# Shaping a nanobody against a DUF982 protein

The starting design is a nanobody (VHH) modelled against a DUF982 domain-containing protein from the Rhizobium/Agrobacterium group.

Target: MESGTNGSNFNLIGWRSSNVTSSIKRVFRPLRFDREGNGCIFIGSVEDAIEFVADSWPVRAGEAYENALQACIDGINDRISPNAVRQILYSSATAAGLHVSE

Starting design: EVQLVESGGGLVRAGGSLRLSCAASLRTIFRIPYVAGWFRQDPGKEREFVAAIDSSDGSTSYPDSVKGRFTISKDNARNAVYLQMNNLKPEDTAVYYCAVKLIIPRSGREYDYWGQGTQVTVSS

Co-folded model of the target and the binder:
Amino acid sequence: MESGTNGSNFNLIGWRSSNVTSSIKRVFRPLRFDREGNGCIFIGSVEDAIEFVADSWPVRAGEAYENALQACIDGINDRISPNAVRQILYSSATAAGLHVSE
Amino acid sequence: EVQLVESGGGLVRAGGSLRLSCAASLRTIFRIPYVAGWFRQDPGKEREFVAAIDSSDGSTSYPDSVKGRFTISKDNARNAVYLQMNNLKPEDTAVYYCAVKLIIPRSGREYDYWGQGTQVTVSS
């Protein structure tokens, strides 16, 4: 792909091989999220966390959301530890006003 | 583990159509800013770019060899990316690969994923 293509963010150069990743879930000590009017949900892995952030976050915009999402993706790709994801998820959820407990 | 899986390949006569699909084992990756692409490769040849779509503005890119015949699209509700291939020619015969590049907004960090490929064969 030549560099003259307007409006495209796509570039053939720089595509890398897929990350080699384990099939074992990236577990951490669960966080408990209380839902308005109904029970609670436990998030105890990076895999569950990314689905929770993407699907259940109250406002999917802004610093708290972006920090949580970034941490989950970095964790899925083994750039940061599952415990680091947990810590960032906790602080970001608290900042976003979610009812989270350790 | 993020895995991409292609489907929809097969045997079709010249002039026919096929639609390829790309799904991810972790379907939420399609809710994150990404660039998705389709590539193809014949045995013994280099992998060739076929189509790309940017999730943020929907912009697309195609080489001249497929422009006007192939259309890449995304469907966030179905968590999939598609390649519609029309007016297929024998030279379109190849293994087709889906690829996704996730782009982390704040850091600019990128993570690339490839599928295992699906065969498309176009007979005369």
């Amino acid at each position: 792909m030549e560099s003259g293509t307007n409006g495209s963010n796509f570039n053939l150069i720089g595509w890398r091989s897929s990350n080699v990743t384990s099939s074992i879930k990236r577990v951490f000590r669960p966080l408990r999220f209380d839902r308005e009017g109904n029970g609670c949900i436990f998030i105890g892995s990076v895999e569950d966390a990314i689905e929770f952030v993407a699907d259940s976050w109250p406002v999917r915009a802004g610093e708290a959301y972006e920090n949580a999402l970034q941490a989950c993706i970095d964790g899925i790709n083994d750039r940061i530890s599952p415990n680091a994801v947990r810590q960032i998820l906790y602080s970001s959820a608290t900042a976003a006003g979610l009812h989270v407990s350790e | 583990e993020v895995q991409l899986v292609e489907s929809g390949g097969g045997l079709v006569r010249a002039g026919g159509s096929l639609r390829l699909s790309c799904a991810a084992s972790l379907r939420t990756i399609f809710r994150i800013p990404y660039v998705a692409g389709w590539f193809r490769q014949d045995p013994g040849k280099e992998r060739e770019f076929v189509a790309a779509i940017d999730s943020s503005d929907g912009s697309t890119s195609y080489p001249d060899s497929v422009k006007g015949r192939f259309t890449i699209s995304k469907d966030n509700a179905r968590n999939a990316v598609y390649l519609q291939m029309n007016n297929l020619k024998p030279e379109d015969t190849a293994v087709y690969y889906c690829a996704v590049k996730l782009i982390i907004p704040r850091s600019g960090r990128e993570y690339d994923y490839w599928g295992q490929g699906t065969q498309v064969t176009v007979s005369s």

The binder's CDR1 loop rests on the target's nonpolar I50, A54, L69, I73 and I76 and forms salt bridges with D55. CDR3 follows the target helix from Q70 to N77 and, with the framework, also holds the stretch around target W15. Numbering is sequential along each chain, not by an antibody scheme.

All structures and binding effects here, however plausible, are computed rather than measured. Each candidate is compared with its parent sequence, the best design so far.

## 1. T28V/R106K/D112W

Binder T28 touches target A54, R106 skims the helix from target E63 to Q70, and D112 holds target W15 and R16. Does T28V/R106K/D112W sacrifice predicted binding strength?

Result: No, it improves, and all three changes are kept. V28 meets target I50 and E51, while K106 gains a salt bridge to target E63, contact with E66 and a hydrogen bond to N67. W112 has no stable partner, and several contacts with target W15 and R16 disappear as the binder shifts. No single change can yet take the credit.

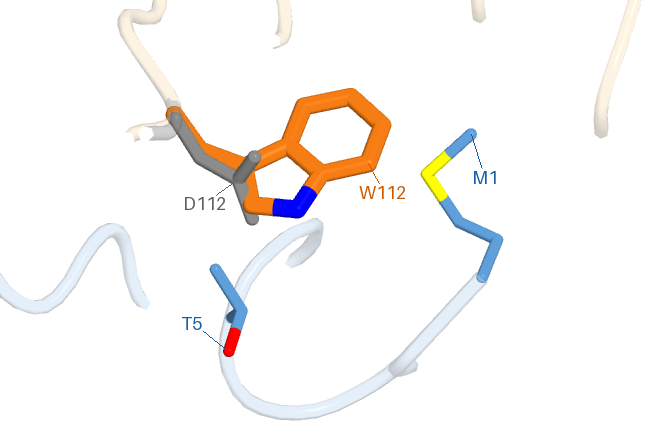
D112W near target M1 and T5, with the old binder laid onto the new pose (old side chain gray, new orange, target residues blue). The close-ups each come from a single predicted structure, whose polar contacts are dashed; the discussion ignores those that don't recur across predictions.

## 2. K101V

Binder K101 now has no lasting target contact. If the budget covers only predicted improvements, does K101V qualify?

Result: It qualifies; computed binding goes up, and V101 is carried forward. Valine finds no partner either, and binder P105 loses target E66, so the contacts do not explain the gain.

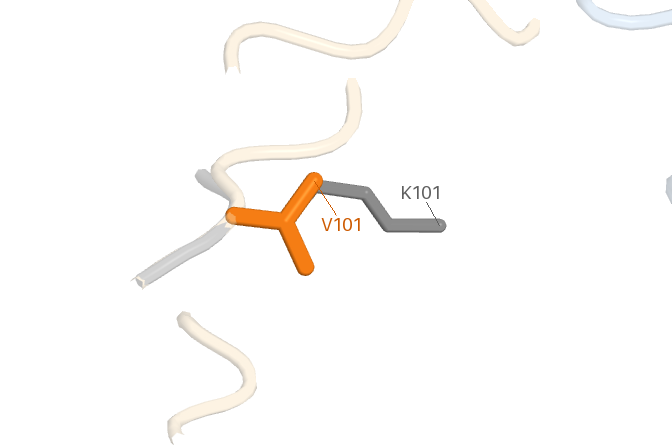
K101V, with the old binder laid onto the new pose and no target residue close enough to draw.

## 3. W112D

Binder W112 has no consistent hold on the target. Up, down or flat: predicted binding after W112D restores the original aspartate?

Result: Far down. D112 also lacks a partner, though binder P105 regains target E66. This reversal shows that the predictions favor tryptophan here, for a reason the contacts do not reveal.

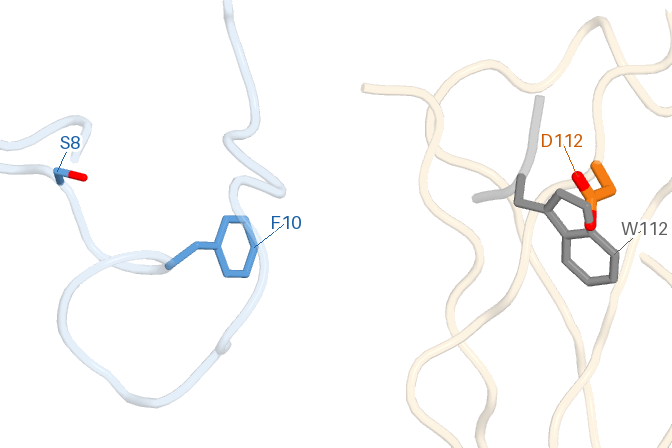
W112D, with target S8 and F10.

## 4. Y113H

Binder Y113 lies against target N77 and hydrogen-bonds to it. How does Y113H compare with the parent sequence in predicted affinity?

Result: It falls far short. H113 only grazes N77, and binder I32 exchanges target I73 for I50. The shorter histidine probably cannot reach where the tyrosine hydroxyl does.

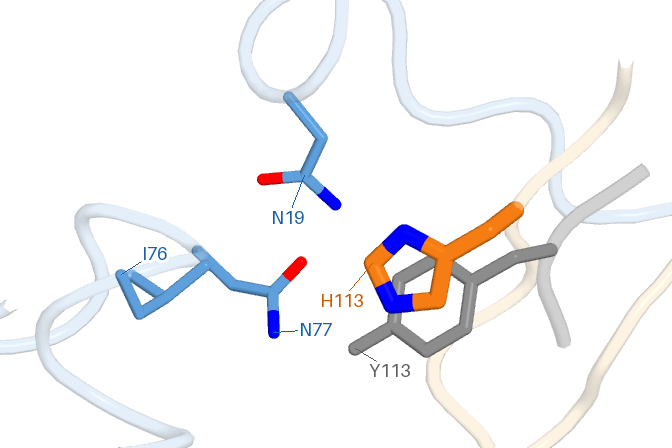
Y113H, with target N19, I76 and N77.

## 5. I104V/G108S/Y111S

Binder I104 touches target Q70 and I73, and G108 has no regular partner. Binder Y111 covers target I73, D74 and N77, hydrogen-bonding to D74. Is I104V/G108S/Y111S predicted to bind worse than the parent sequence?

Result: Yes, much worse. V104 keeps only target Q70, S108 adds no contact, and S111 just hydrogen-bonds to target N77. Binder positions 32, 104 and 111 all lose target I73. Uncovering that hydrophobic side chain is a likely cost, though the changes cannot be separated.

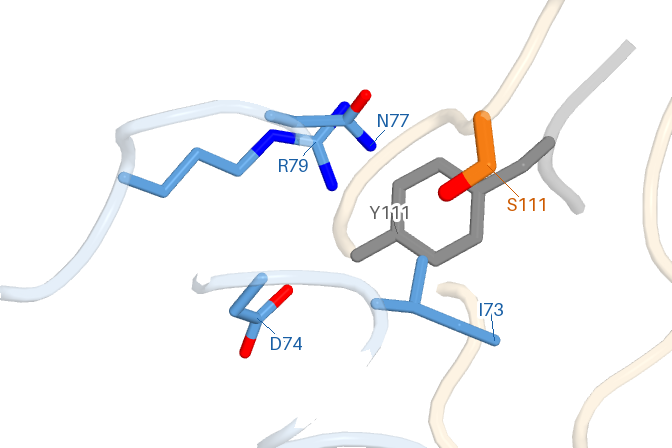
Y111S, with target I73, D74, N77 and R79.

## 6. V28Y

Binder V28 sits against target I50 and E51. Does V28Y sacrifice modelled binding strength?

Result: Yes, a great deal. The candidate cannot be placed reliably on the target, so its contacts are unknown. Tyrosine may be too bulky for the space valine fills.

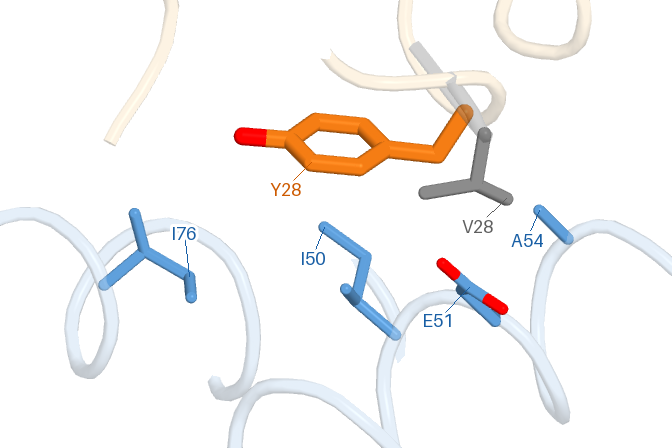
V28Y, with target I50, E51, A54 and I76.

## 7. L26Q/R31T/Y113P

Binder L26 touches target I76, R31 forms salt bridges with target E51 and D55, and Y113 bonds to target N77. Does L26Q/R31T/Y113P qualify as a predicted improvement?

Result: It doesn't; expected binding drops sharply, and the binder sits differently. Q26 meets target E47, T31 only brushes target A54 and R60, and P113 scarcely reaches target S18. The lost salt bridges and hydrogen bond plausibly both contribute.

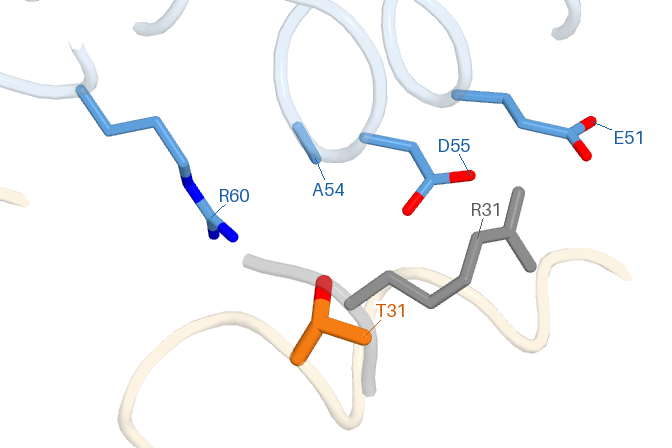
R31T, with target E51, A54, D55 and R60.

## 8. V28T/I104L/R109G

Binder V28 contacts target I50 and E51, I104 contacts target Q70 and I73, and R109 pairs with target D74 beside R79. Up, down or flat: computed binding after V28T/I104L/R109G?

Result: Down, by a lot. T28 keeps target E51 but loses I50, L104 retains the same partners, and G109 has none. Reduced nonpolar contact and the missing salt bridge could each matter, but neither is isolated.

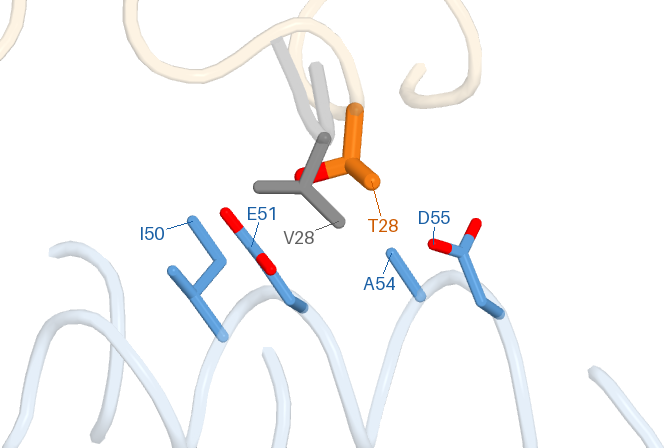
V28T, with target I50, E51, A54 and D55.

## 9. R31D

Binder R31 pairs with the target's acidic E51 and D55. How does the predicted affinity of R31D compare with that of the parent sequence?

Result: It is far lower, and no dependable pose emerges. Aspartate would put a negative charge beside those carboxylates, probably turning attraction into repulsion.

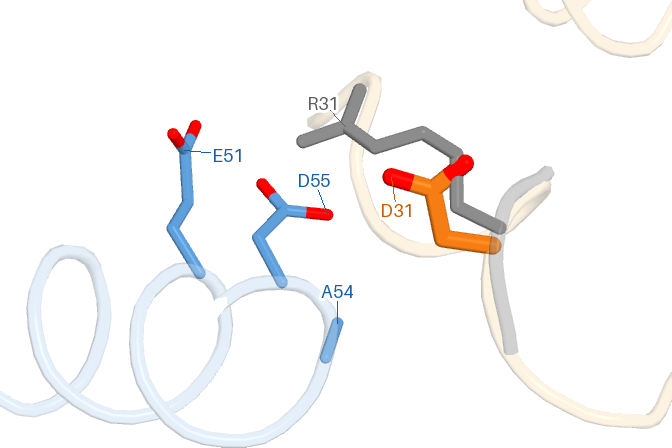
R31D laid onto the earlier design's pose, with target E51, A54 and D55.

## 10. P105S

Binder P105 makes only glancing contact with target Q70. Is P105S expected to bind worse than the parent sequence?

Result: Yes, worse. S105 has no persistent contact. Little direct contact is lost, so proline's value may lie in stiffening CDR3.

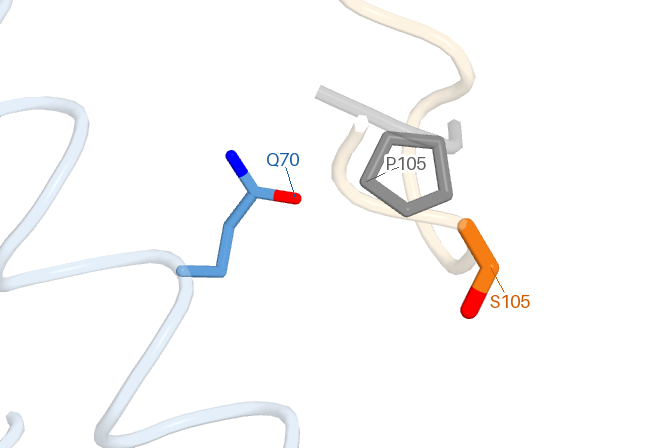
P105S, with target Q70.

## 11. L26R

Binder L26 leans on target I76. Does L26R sacrifice predicted binding strength?

Result: Yes, heavily, and the binder's placement becomes uncertain. A long, charged side chain probably suits this nonpolar spot poorly, even with acidic target residues nearby.

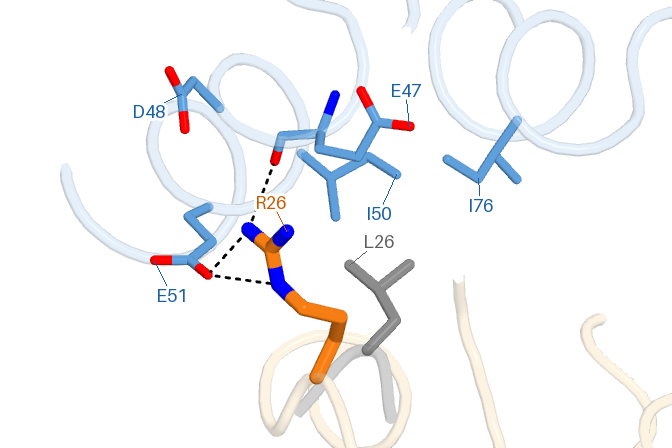
L26R, with target E47, D48, I50, E51 and I76.

## 12. I104M

Binder I104 rests on target Q70 and I73. With a budget only for predicted gains, does I104M qualify?

Result: It qualifies; modelled binding rises, and M104 joins the parent sequence. Methionine keeps the same partners. Binder P105 and K106 settle against target E66, and K106 also meets target Q70 while giving up its hydrogen bond to N67. The flexible, unbranched side chain may let the loop lie more snugly along the helix.

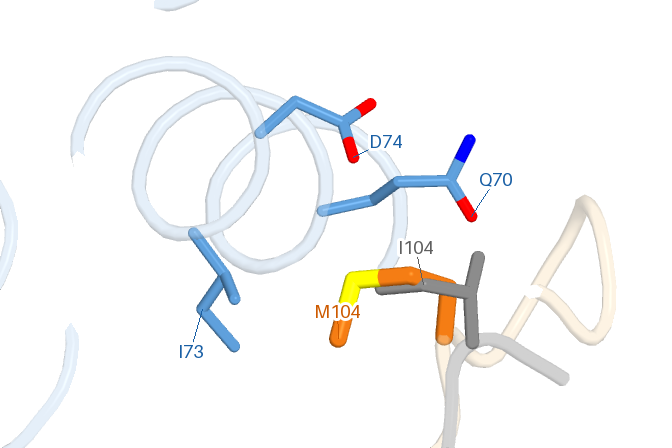
I104M, with target Q70, I73 and D74 and the old binder laid onto the new pose.

## 13. L102V

Binder L102 touches target I73. Up, down or flat: predicted binding after L102V?

Result: Down. V102 still reaches I73, while binder K106 regains its bond to target N67 and stops resting against Q70. The shorter, beta-branched valine may partly undo the loop's new seating.

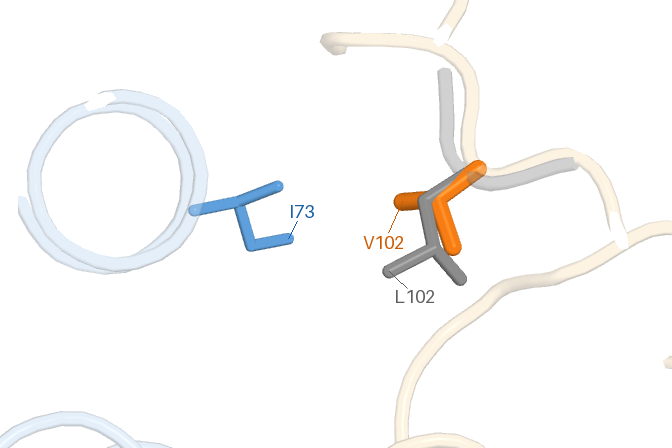
L102V, with target I73 and the old binder laid onto the new pose.

## 14. S107L

Binder S107 makes a backbone hydrogen bond to target Q70. How does S107L compare with the parent sequence in computed affinity?

Result: It falls far short. L107 loses the bond, binder P105 leaves target Q70, and K106 leaves target E66. A bulky nonpolar side chain may disturb this turn of the loop.

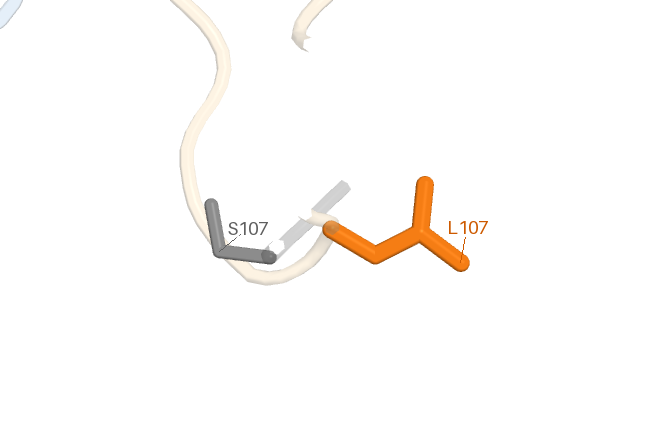
S107L, with the old binder laid onto the new pose and no target residue near enough to draw.

## 15. L26F

Binder L26 still lies against target I76. Is L26F predicted to bind worse than the parent sequence?

Result: Yes, worse. Yet F26 reaches target I50 as well as I76, and binder W114 picks up target F10. The contacts do not account for the decline; perhaps the rigid ring fits less comfortably than leucine.

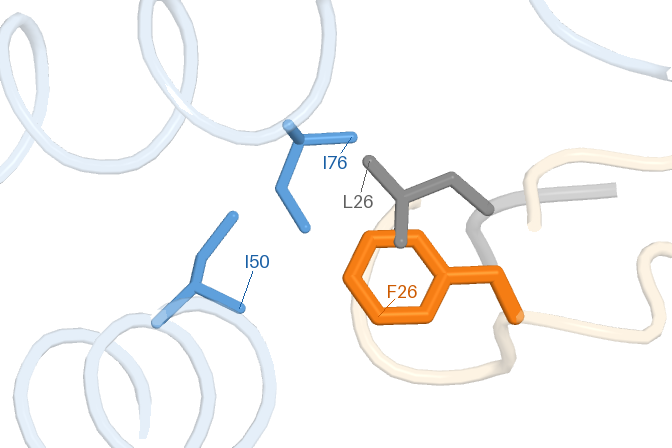
L26F, with target I50 and I76.

## 16. R109I

Binder R109, no longer paired with target D74, lies against the similarly charged target R79. Does R109I sacrifice predicted binding strength?

Result: No, it is roughly preserved, and the parent sequence keeps R109. I109 still touches target R79, without the like charge. Relieving that repulsion apparently brings little net benefit.

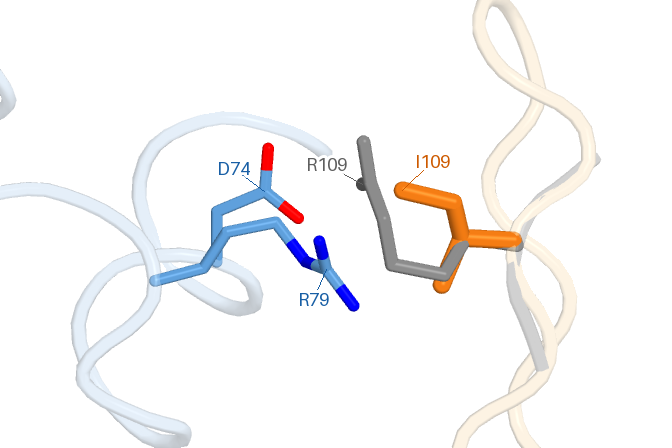
R109I, with target D74 and R79.

## 17. S107T

Binder S107 is linked to target Q70 by a backbone hydrogen bond. Does S107T qualify as a predicted improvement?

Result: It doesn't; computed binding is about flat, so S107 stays. T107 keeps the bond, while binder P33 gains target L69 and K106 loses target E66. Small, polar threonine seems to preserve the turn in a way leucine does not.

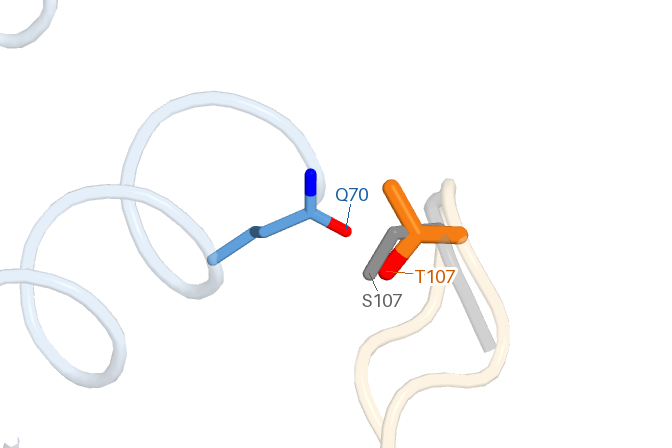
S107T, with target Q70.

## The resulting design

The best design overall is candidate 12, carrying T28V/K101V/I104M/R106K/D112W. It is predicted to bind far better than the start, and its interface is modelled with confidence.

Final design: EVQLVESGGGLVRAGGSLRLSCAASLRVIFRIPYVAGWFRQDPGKEREFVAAIDSSDGSTSYPDSVKGRFTISKDNARNAVYLQMNNLKPEDTAVYYCAVVLIMPKSGREYWYWGQGTQVTVSS

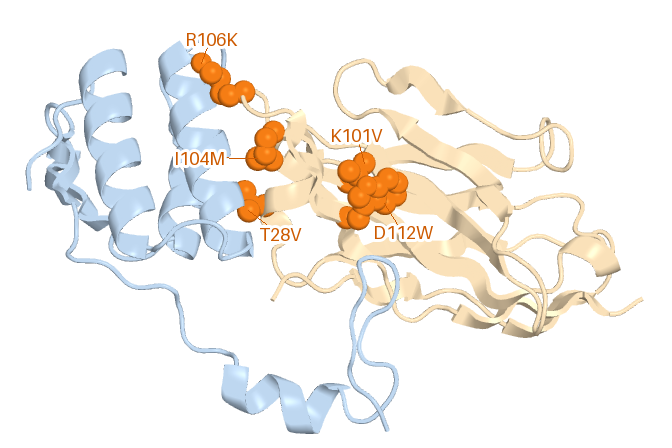
The whole final complex, with the target pale blue, the binder pale orange and side chains that differ from the start as orange spheres.

## What does this target want from a binder?

In CDR1, the predictions favor modest aliphatic side chains: L26 on target I76, V28 on target I50, and I32 across target A54, L69 and I73. Beside them, positively charged R31 complements target E51 and D55.

In CDR3, they favor covering target I73 with L102, M104 and Y111, while binder Y111 and Y113 hydrogen-bond to target D74 and N77 respectively. The preferred loop has proline at 105 and serine or threonine at 107. Binder K106 pairs with target E63, though that change is never tested alone. Position 109 accepts arginine or isoleucine, and V101 and W112 help without lasting contacts.

The predictions argue against aromatic bulk at binder positions 26 and 28, arginine at 26, aspartate at 31 or 112, leucine at 107, and shorter side chains at 102 and 113. Extra contacts alone do not guarantee better predicted binding.